Target, SnoaL-like domain-containing protein from Streptomyces: MSDPCVSRSESSYRDVQEAAFRRVCDAMGSHDLDALVSVYTEDVHFVDKTLRWDLHGRDELRDHFGLWFAATSRLGMSALDRVHAAGRAAFLWRTFGTVLSGQRFDVPGTSLFTFTAAGQISHETVQWNLADLPDQAARDMGLRPAAASELFVAPVANGRGTEAARLVERHRARRKGIPEHHQG
Starting design, a 66-residue minibinder: SRPRRVLDIARRQLDREADRPGSLPAVRFIGYIVSKLALPYLPATPEEERETRRMIDDAIERAERQ

In silico complex, binder last:
Amino acid sequence: MSDPCVSRSESSYRDVQEAAFRRVCDAMGSHDLDALVSVYTEDVHFVDKTLRWDLHGRDELRDHFGLWFAATSRLGMSALDRVHAAGRAAFLWRTFGTVLSGQRFDVPGTSLFTFTAAGQISHETVQWNLADLPDQAARDMGLRPAAASELFVAPVANGRGTEAARLVERHRARRKGIPEHHQG
Amino acid sequence: SRPRRVLDIARRQLDREADRPGSLPAVRFIGYIVSKLALPYLPATPEEERETRRMIDDAIERAERQ
């Protein structure tokens, strides 16, 4: 039988995973690149399915977030929902803030994490929808909302039935006031 | 400086991405952040603005060929 003291002194994988995500959110809010990358392993694999970004290691991750930090006056991230398992978690989140022009953004997305035994993130797959960017941003990138949806659908078509995709659709429905369906 | 820091980051990212198959969305997104969200609101010199335009245009052209 497990020692009761072990239960009280040991963080569950849920508590560890929540703490890691909170550290990411706090670092985002404080524009602290060192704090941010420290949540990840040195050899982290970070994948953005929406943009087809495939980053390896903290240096590439630092460049990725560093560009966002340079382009925003306010940046934040918070969880909308989560599912925890041993060594893995899915988070539905929103990333929000203000770019240097004063324009606001609020983009929901999902991350699928893999954690080490020590509680650091060794893998993250991110998925979000370009259509959730303001219309002007899509035009500035040369993307139309329909084209952006097609890009998003192509990577997600293999995962359209995935928990991550369903979580994103539930968030969109709640944000727009549209009733959600229980069955996929 | 902030403009130079932005350009250095963007160059590293674009050098990694521009010749990779399927990278056009990433390259366009990097270009968007730099040219529309950051640089117009930072004290960039005319030379830095021209360097940025060349860097982004070249990366997009390369990504389109992939």

The structures and outcomes below all come from a structure prediction model, not from measurement, and real binding may differ.

The target site is built mainly from helical residues, E60 to A71, with A137, D140 and M141 at one side. Strand residues R52, W53, D54 and V99 and loop residues L51, L100, S101 and G142 complete it. It is part acidic (E60, D63, D140) and part greasy (L67, W68, A71, L100, M141).

The binder lays two helices over this surface. On helix 1, I9 packs on target D63, G66 and L67, Q13 packs on D63, and R12 and R16 both form salt bridges with D63. The R20 side chain, in the loop between the helices, hydrogen-bonds to the backbone of R52. On helix 2, F29, I33 and L37 cover greasy residues including W53, L67 and W68, while Y32 packs on A137, D140 and M141. Beyond it, Y41 and L42 reach L100.

## R16Y

The R16Y mutant replaces a helix 1 arginine with tyrosine, and predicted binding is far weaker. In the starting design, R16 packs on target E60 and forms a salt bridge with D63. With Y16, the model no longer settles on a placement for the binder. Tyrosine carries no positive charge to pair with these acids, which probably contributes to the loss. The starting design remains the running best.

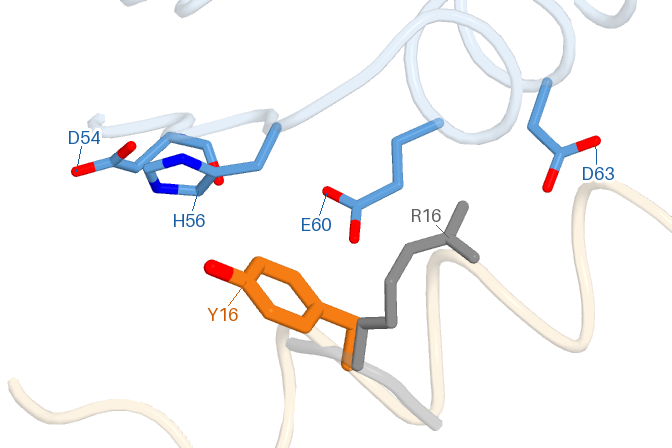
R16Y beside target residues D54, H56, E60 and D63, with the old side chain in gray, the new one in orange and the target in blue. Here and below, any dashes link polar atoms that lie close in one sampled model; some don't hold up in repeat predictions, and the text doesn't count them.

## R12E/R20I

This mutant joins R12E on helix 1 to R20I in the loop. Predicted binding is far weaker, and the running best is unchanged. R12 had a salt bridge with target D63, and the R20 side chain had a hydrogen bond to the backbone of R52. Neither new residue has a reliable position. Glutamate would set negative charge against D63, and isoleucine cannot hydrogen-bond through its side chain; either could plausibly hurt, but the pair does not separate them.

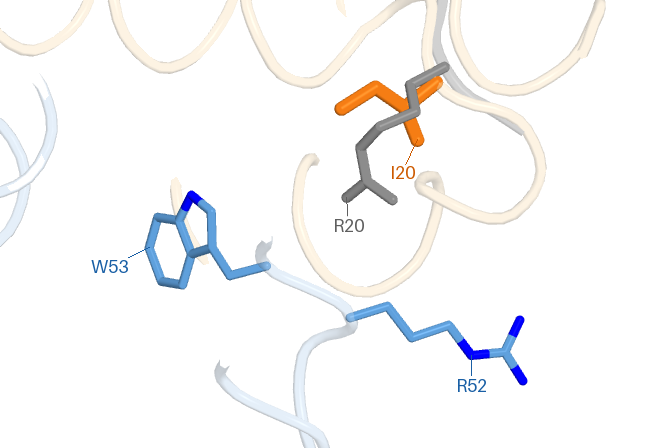
R20I, one of the two substitutions, near target residues R52 and W53.

## R12A/V34A

Here R12A on helix 1 is paired with V34A on helix 2. The mutant is predicted to bind far more weakly, so it is set aside. R12 loses its salt bridge with target D63, and V34 gives up its packing on L67, with no dependable pose to replace them. Alanine is uncharged and smaller than either original residue, so lost charge pairing and lost greasy surface are both likely factors. Their shares remain unknown.

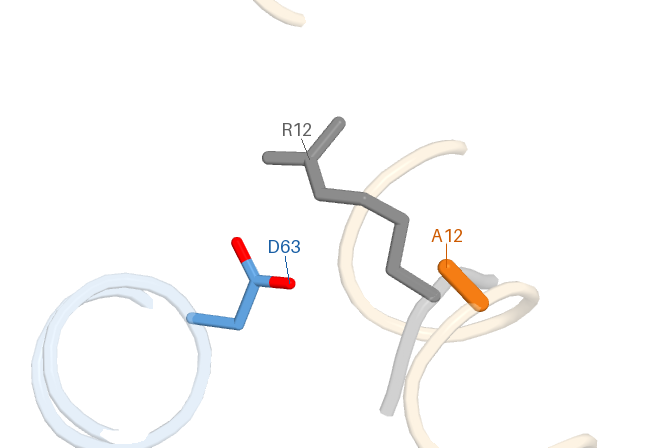
R12A, one of the two substitutions, facing target residue D63.

## Q13A

Q13A trims a helix 1 glutamine to alanine, and predicted binding becomes far stronger. Q13 packs on target D63; A13 gives that up and only grazes H64 and L67, while neighboring I9 loses its contact with G66. The contact changes therefore do not account for the gain. One possibility is that a small, nonpolar residue simply suits this spot near L67 better than a longer polar one. Q13A is carried forward in the new running best.

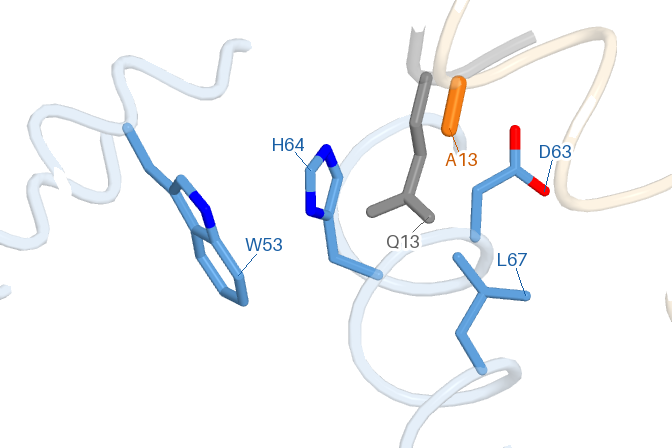
Q13A with target residues W53, D63, H64 and L67.

## L42A

The L42A mutant shortens a loop leucine, and predicted binding is far weaker. L42 packs on target L100 in the running best. A42 has no trustworthy placement there. Alanine offers much less greasy surface to L100, a likely part of the reason. L42 stays.

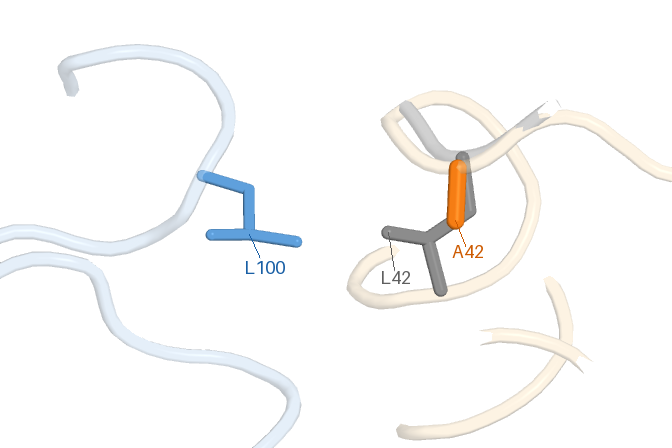
L42A at target residue L100.

## K36S/A38K

Two helix 2 residues change together, K36S and A38K. Predicted binding is far weaker, leaving the running best as it was. K36 has no lasting target contact at this stage, whereas A38 packs on target A71. In the mutant, neither position is confidently placed. A long, charged lysine seems a poor replacement for a small residue against A71, but K36S may also contribute.

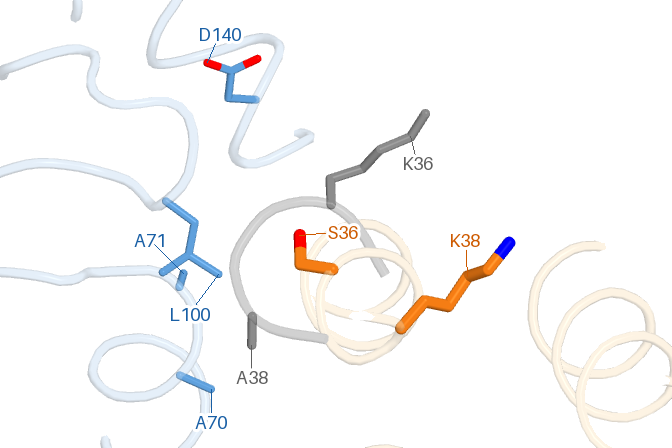
K36S and A38K near target residues A70, A71, L100 and D140.

## Y41F

Y41F removes only the hydroxyl group from a loop tyrosine, and predicted binding is essentially unchanged. Both Y41 and F41 pack on target L100 and S101, and R20 gains packing on D54. The aromatic ring, common to both, probably supplies what matters here, with the hydroxyl adding little. Without an improvement, the substitution is not carried forward.

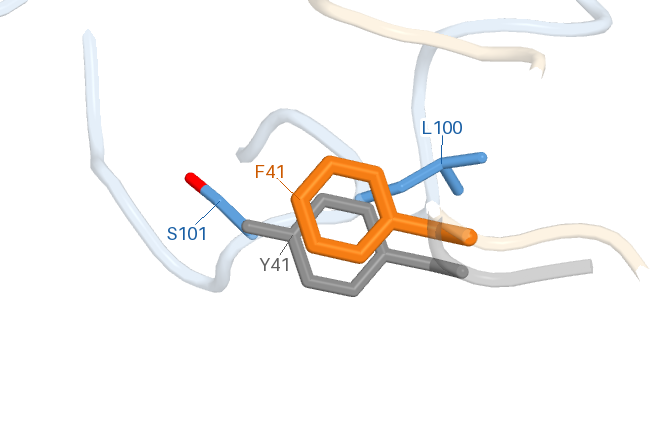
Y41F over target residues L100 and S101.

## Y32F/A38V

This helix 2 mutant combines Y32F with A38V, and predicted binding is weaker, though the binder keeps its place on the site. Y32 packs on target A137, D140 and M141; F32 loses A137. V38 keeps the A71 contact of A38 and adds A70. Elsewhere, V6 gains packing on A70, and E17 gains packing and a hydrogen bond with H64. More contacts thus accompany a poorer result, which they do not explain. The running best retains Y32 and A38.

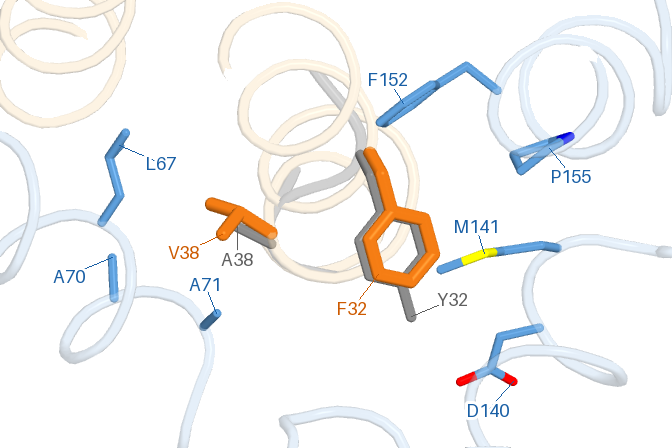
Y32F and A38V among target residues L67, A70, A71, D140, M141, F152 and P155, with the earlier binder laid onto the new pose.

## R16Q/I33S

R16Q on helix 1 comes with I33S on helix 2, and predicted binding is far weaker. R16 pairs with target D63 and packs on E60, while I33 packs on L67 and W68. No credible pose preserves either set. Glutamine is polar but uncharged, so like tyrosine at this position it cannot form the salt bridge. Serine puts a small polar group where greasy bulk had been. Either change could be damaging, and neither is kept.

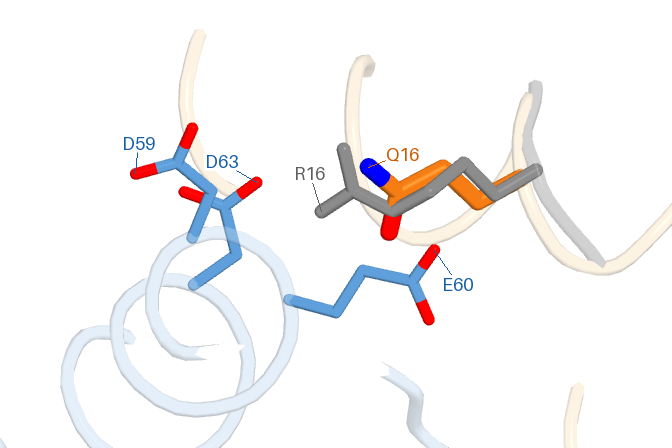
R16Q, one of the two substitutions, by target residues D59, E60 and D63.

## L42F

In the L42F mutant, phenylalanine replaces the loop leucine, and predicted binding is far weaker. Leucine packs on target L100; F42 makes only marginal contact with L100 and A70. Since the smaller alanine also fails here, the position appears to depend on leucine's size and shape, not merely on greasiness. L42 is retained.

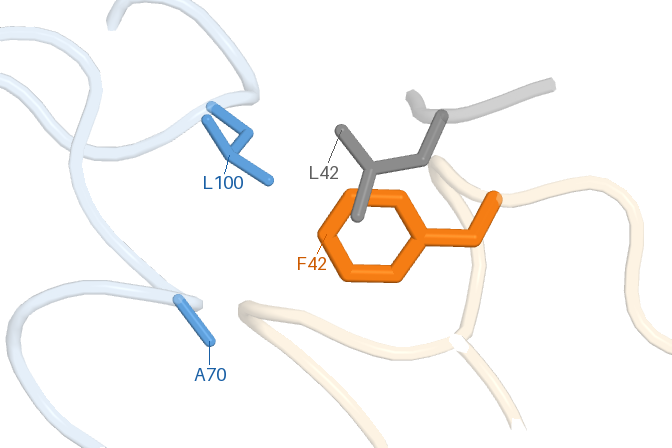
L42F near target residues A70 and L100.

## I9R/L37F

I9R on helix 1 and L37F on helix 2 are tried together, with far weaker predicted binding as the result. In the running best, I9 packs on target D63 and L67, and L37 on A71 and V99. The mutant has no well-defined position for either replacement. Arginine brings charge next to greasy L67, and phenylalanine brings a bulkier ring against A71, so both are suspects. The running best does not change.

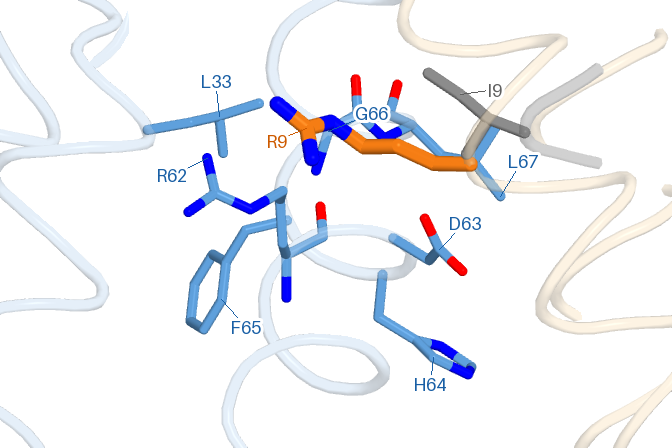
I9R, one of the two substitutions, around target residues L33, R62, D63, H64, F65, G66 and L67.

## I9L

I9L exchanges one greasy side chain for another of equal size, and predicted binding is weaker. L9 keeps the packing on target D63 and L67 and adds G66; on helix 2, R28 gains packing on M141 and G142. Judged by contacts alone, the mutant should not suffer, so the cause is unclear. A subtle effect of side-chain shape is possible. I9 remains in place.

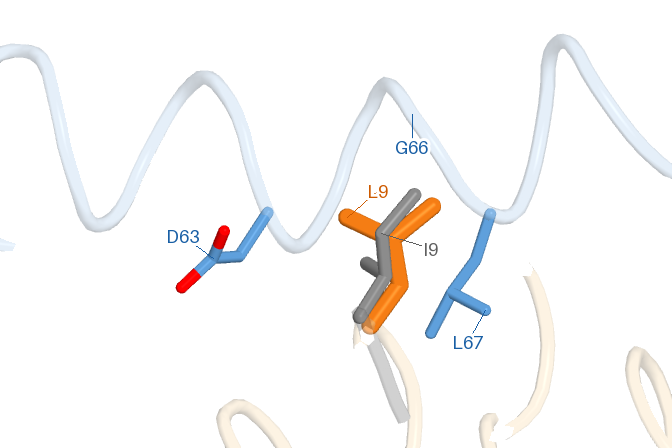
I9L with target residues D63, G66 and L67.

## I33V

The I33V mutant takes one carbon from a helix 2 side chain, yet predicted binding is far weaker. I33 packs on target L67 and W68, and V33 leaves the model without a clear answer for where the binder sits. Valine is still greasy but shorter, suggesting that this spot needs isoleucine's full reach. The running best keeps I33.

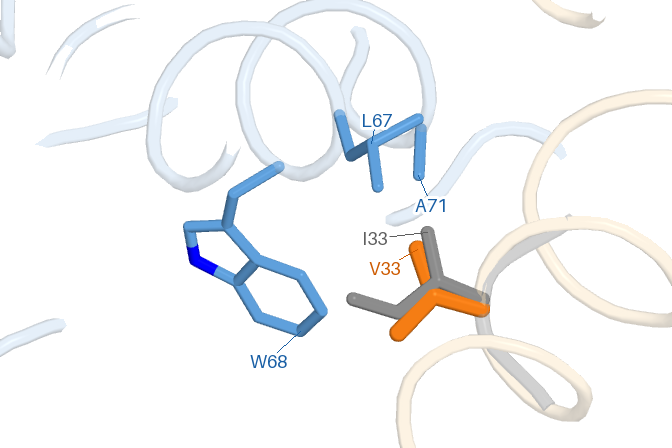
I33V facing target residues L67, W68 and A71.

## K36D

K36D reverses the charge at a helix 2 position, and predicted binding is far weaker. K36 has no lasting target contact in the running best, so no lost contact explains the drop. Its packing on target D140 in the starting design does place it near an acid, however. Aspartate there may be repelled by D140. The substitution is dropped.

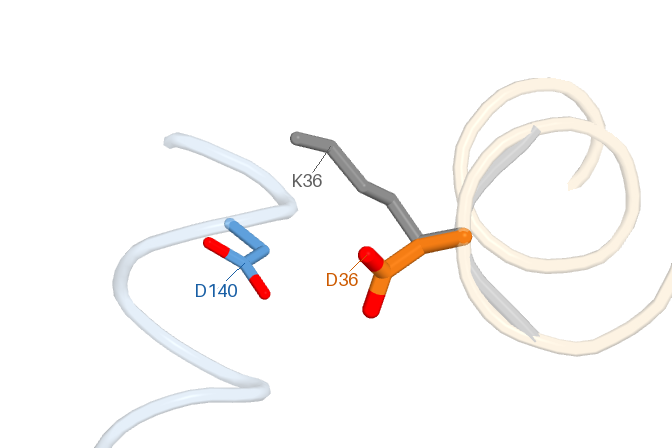
K36D in the neighborhood of target residue D140.

## L37D

With L37D, a greasy helix 2 residue becomes acidic, and predicted binding is far weaker. L37 packs on target A71 and V99. D37 has no definite location at the interface. A charged side chain is a poor match for these two nonpolar residues, which likely explains much of the loss. L37 is left alone.

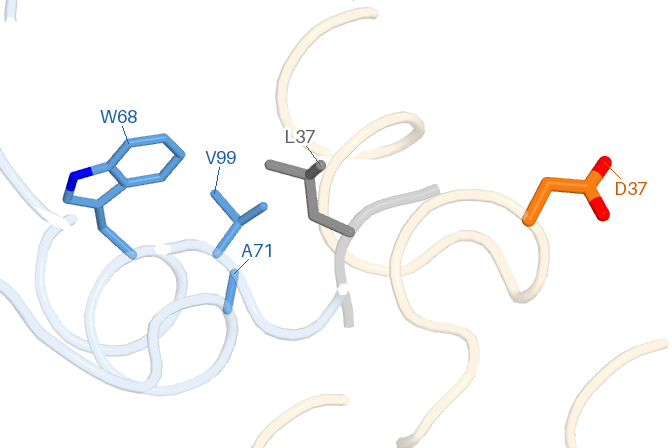
L37D against target residues W68, A71 and V99.

## R20E/I33M

The mutant carries R20E in the loop and I33M on helix 2, and predicted binding is far weaker. R20 loses its side-chain hydrogen bond to the backbone of target R52, and E20 finds no lasting partner. M33, by contrast, keeps L67 and W68 and adds A71. The contacts make R20E the likelier culprit, but I33M cannot be cleared without being tested alone. Neither is adopted.

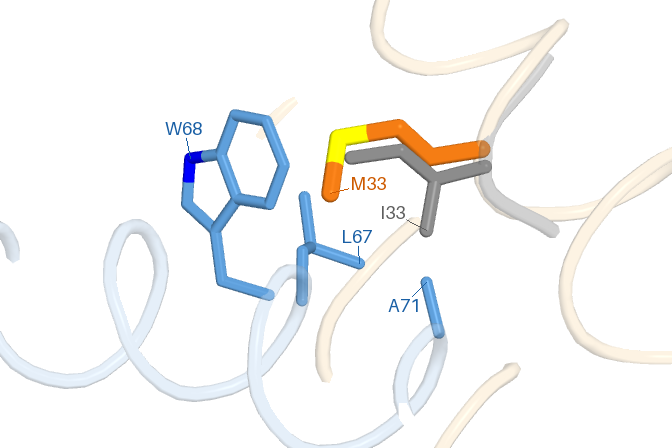
I33M, one of the two substitutions, over target residues L67, W68 and A71.

## I9M/E17D

I9M and E17D, both on helix 1, give stronger predicted binding. M9 keeps I9's packing on target D63 and L67 and adds G66. E17 had only slight contact with D54, L55 and H64; D17 hydrogen-bonds to H64. Nearby, A10 packs on L67, A13 on H64 and R20 on D54. Methionine's long, flexible side chain may suit the D63 to L67 surface, and the shorter acid may suit H64, but the benefit belongs to the pair. Both substitutions join Q13A in the new running best.

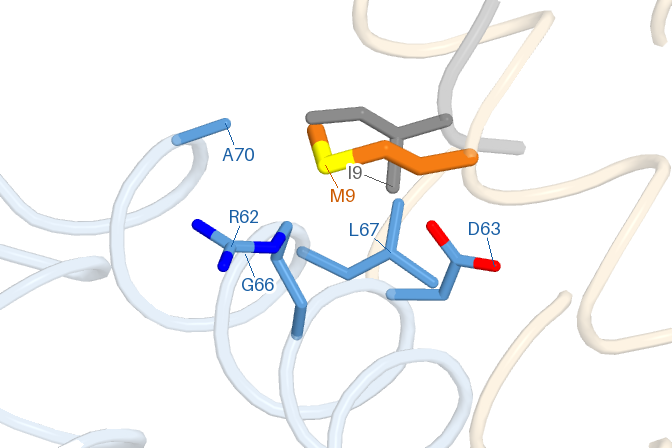
I9M, one of the two substitutions, on target residues R62, D63, G66, L67 and A70.

## R2F

R2F places an aromatic residue near the start of helix 1, and predicted binding is far weaker. R2 makes only faint contact with target A70, and F2 has no settled pose. So large a drop is not explained by so small a contact. Phenylalanine removes a positive charge and adds a greasy ring, but which matters is unknown. The running best stands.

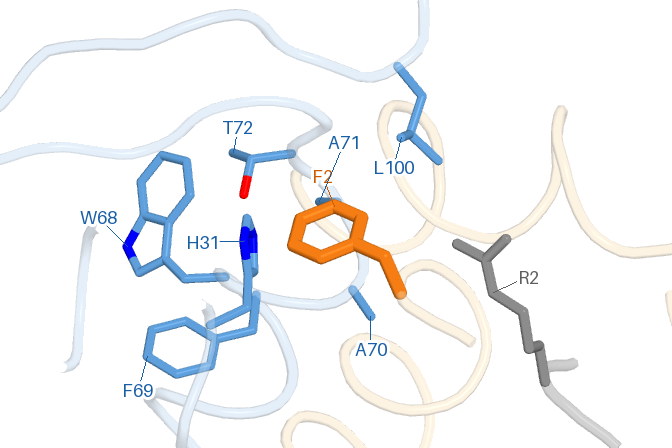
R2F near target residues H31, W68, F69, A70, A71, T72 and L100.

## The overall best

The best design carries I9M, Q13A and E17D, and its predicted binding is far stronger than that of the starting design.

Final design: SRPRRVLDMARRALDRDADRPGSLPAVRFIGYIVSKLALPYLPATPEEERETRRMIDDAIERAERQ

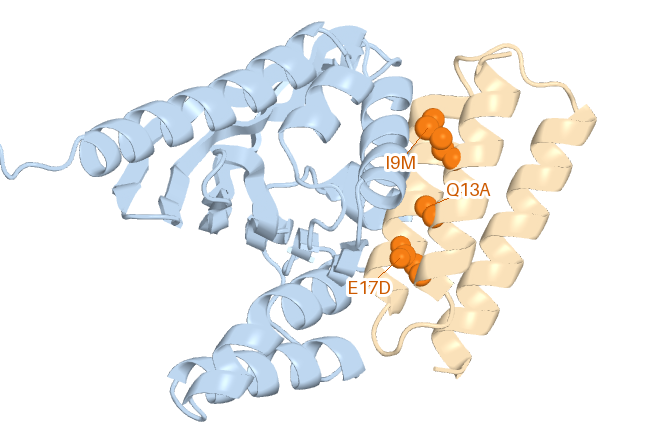
The whole final complex, with the target in pale blue, the binder in pale orange and the side chains that differ from the start as orange spheres.

## What this target wants from a binder

The predictions favor positive charge on helix 1 facing the target's acids. In the final design, R12 pairs with D63 and R16 with E60. Both replacements at R16 fail, one of them alone; those at R12 fail only in combinations. R20 also looks worth keeping for its bond to the R52 backbone, with the same reservation.

Between these arginines, a small residue is favored at position 13. Position 9 wants a greasy side chain of suitable shape: methionine does well alongside E17D, leucine is weaker than isoleucine, and arginine fails in a pair. Aspartate at 17 is promising, though untested alone.

On helix 2, I33 should stay, since even valine fails. L37 needs to remain greasy, and a bulkier ring there is doubtful. A38 is best left small, although its larger replacements were never isolated. Acid at K36 should be avoided. In the loop, L42 tolerates neither alanine nor phenylalanine, while position 41 accepts tyrosine or phenylalanine over L100 and S101.

Contact counting is an unreliable guide here: I9L gains contacts and weakens predicted binding, while Q13A loses some and strengthens it.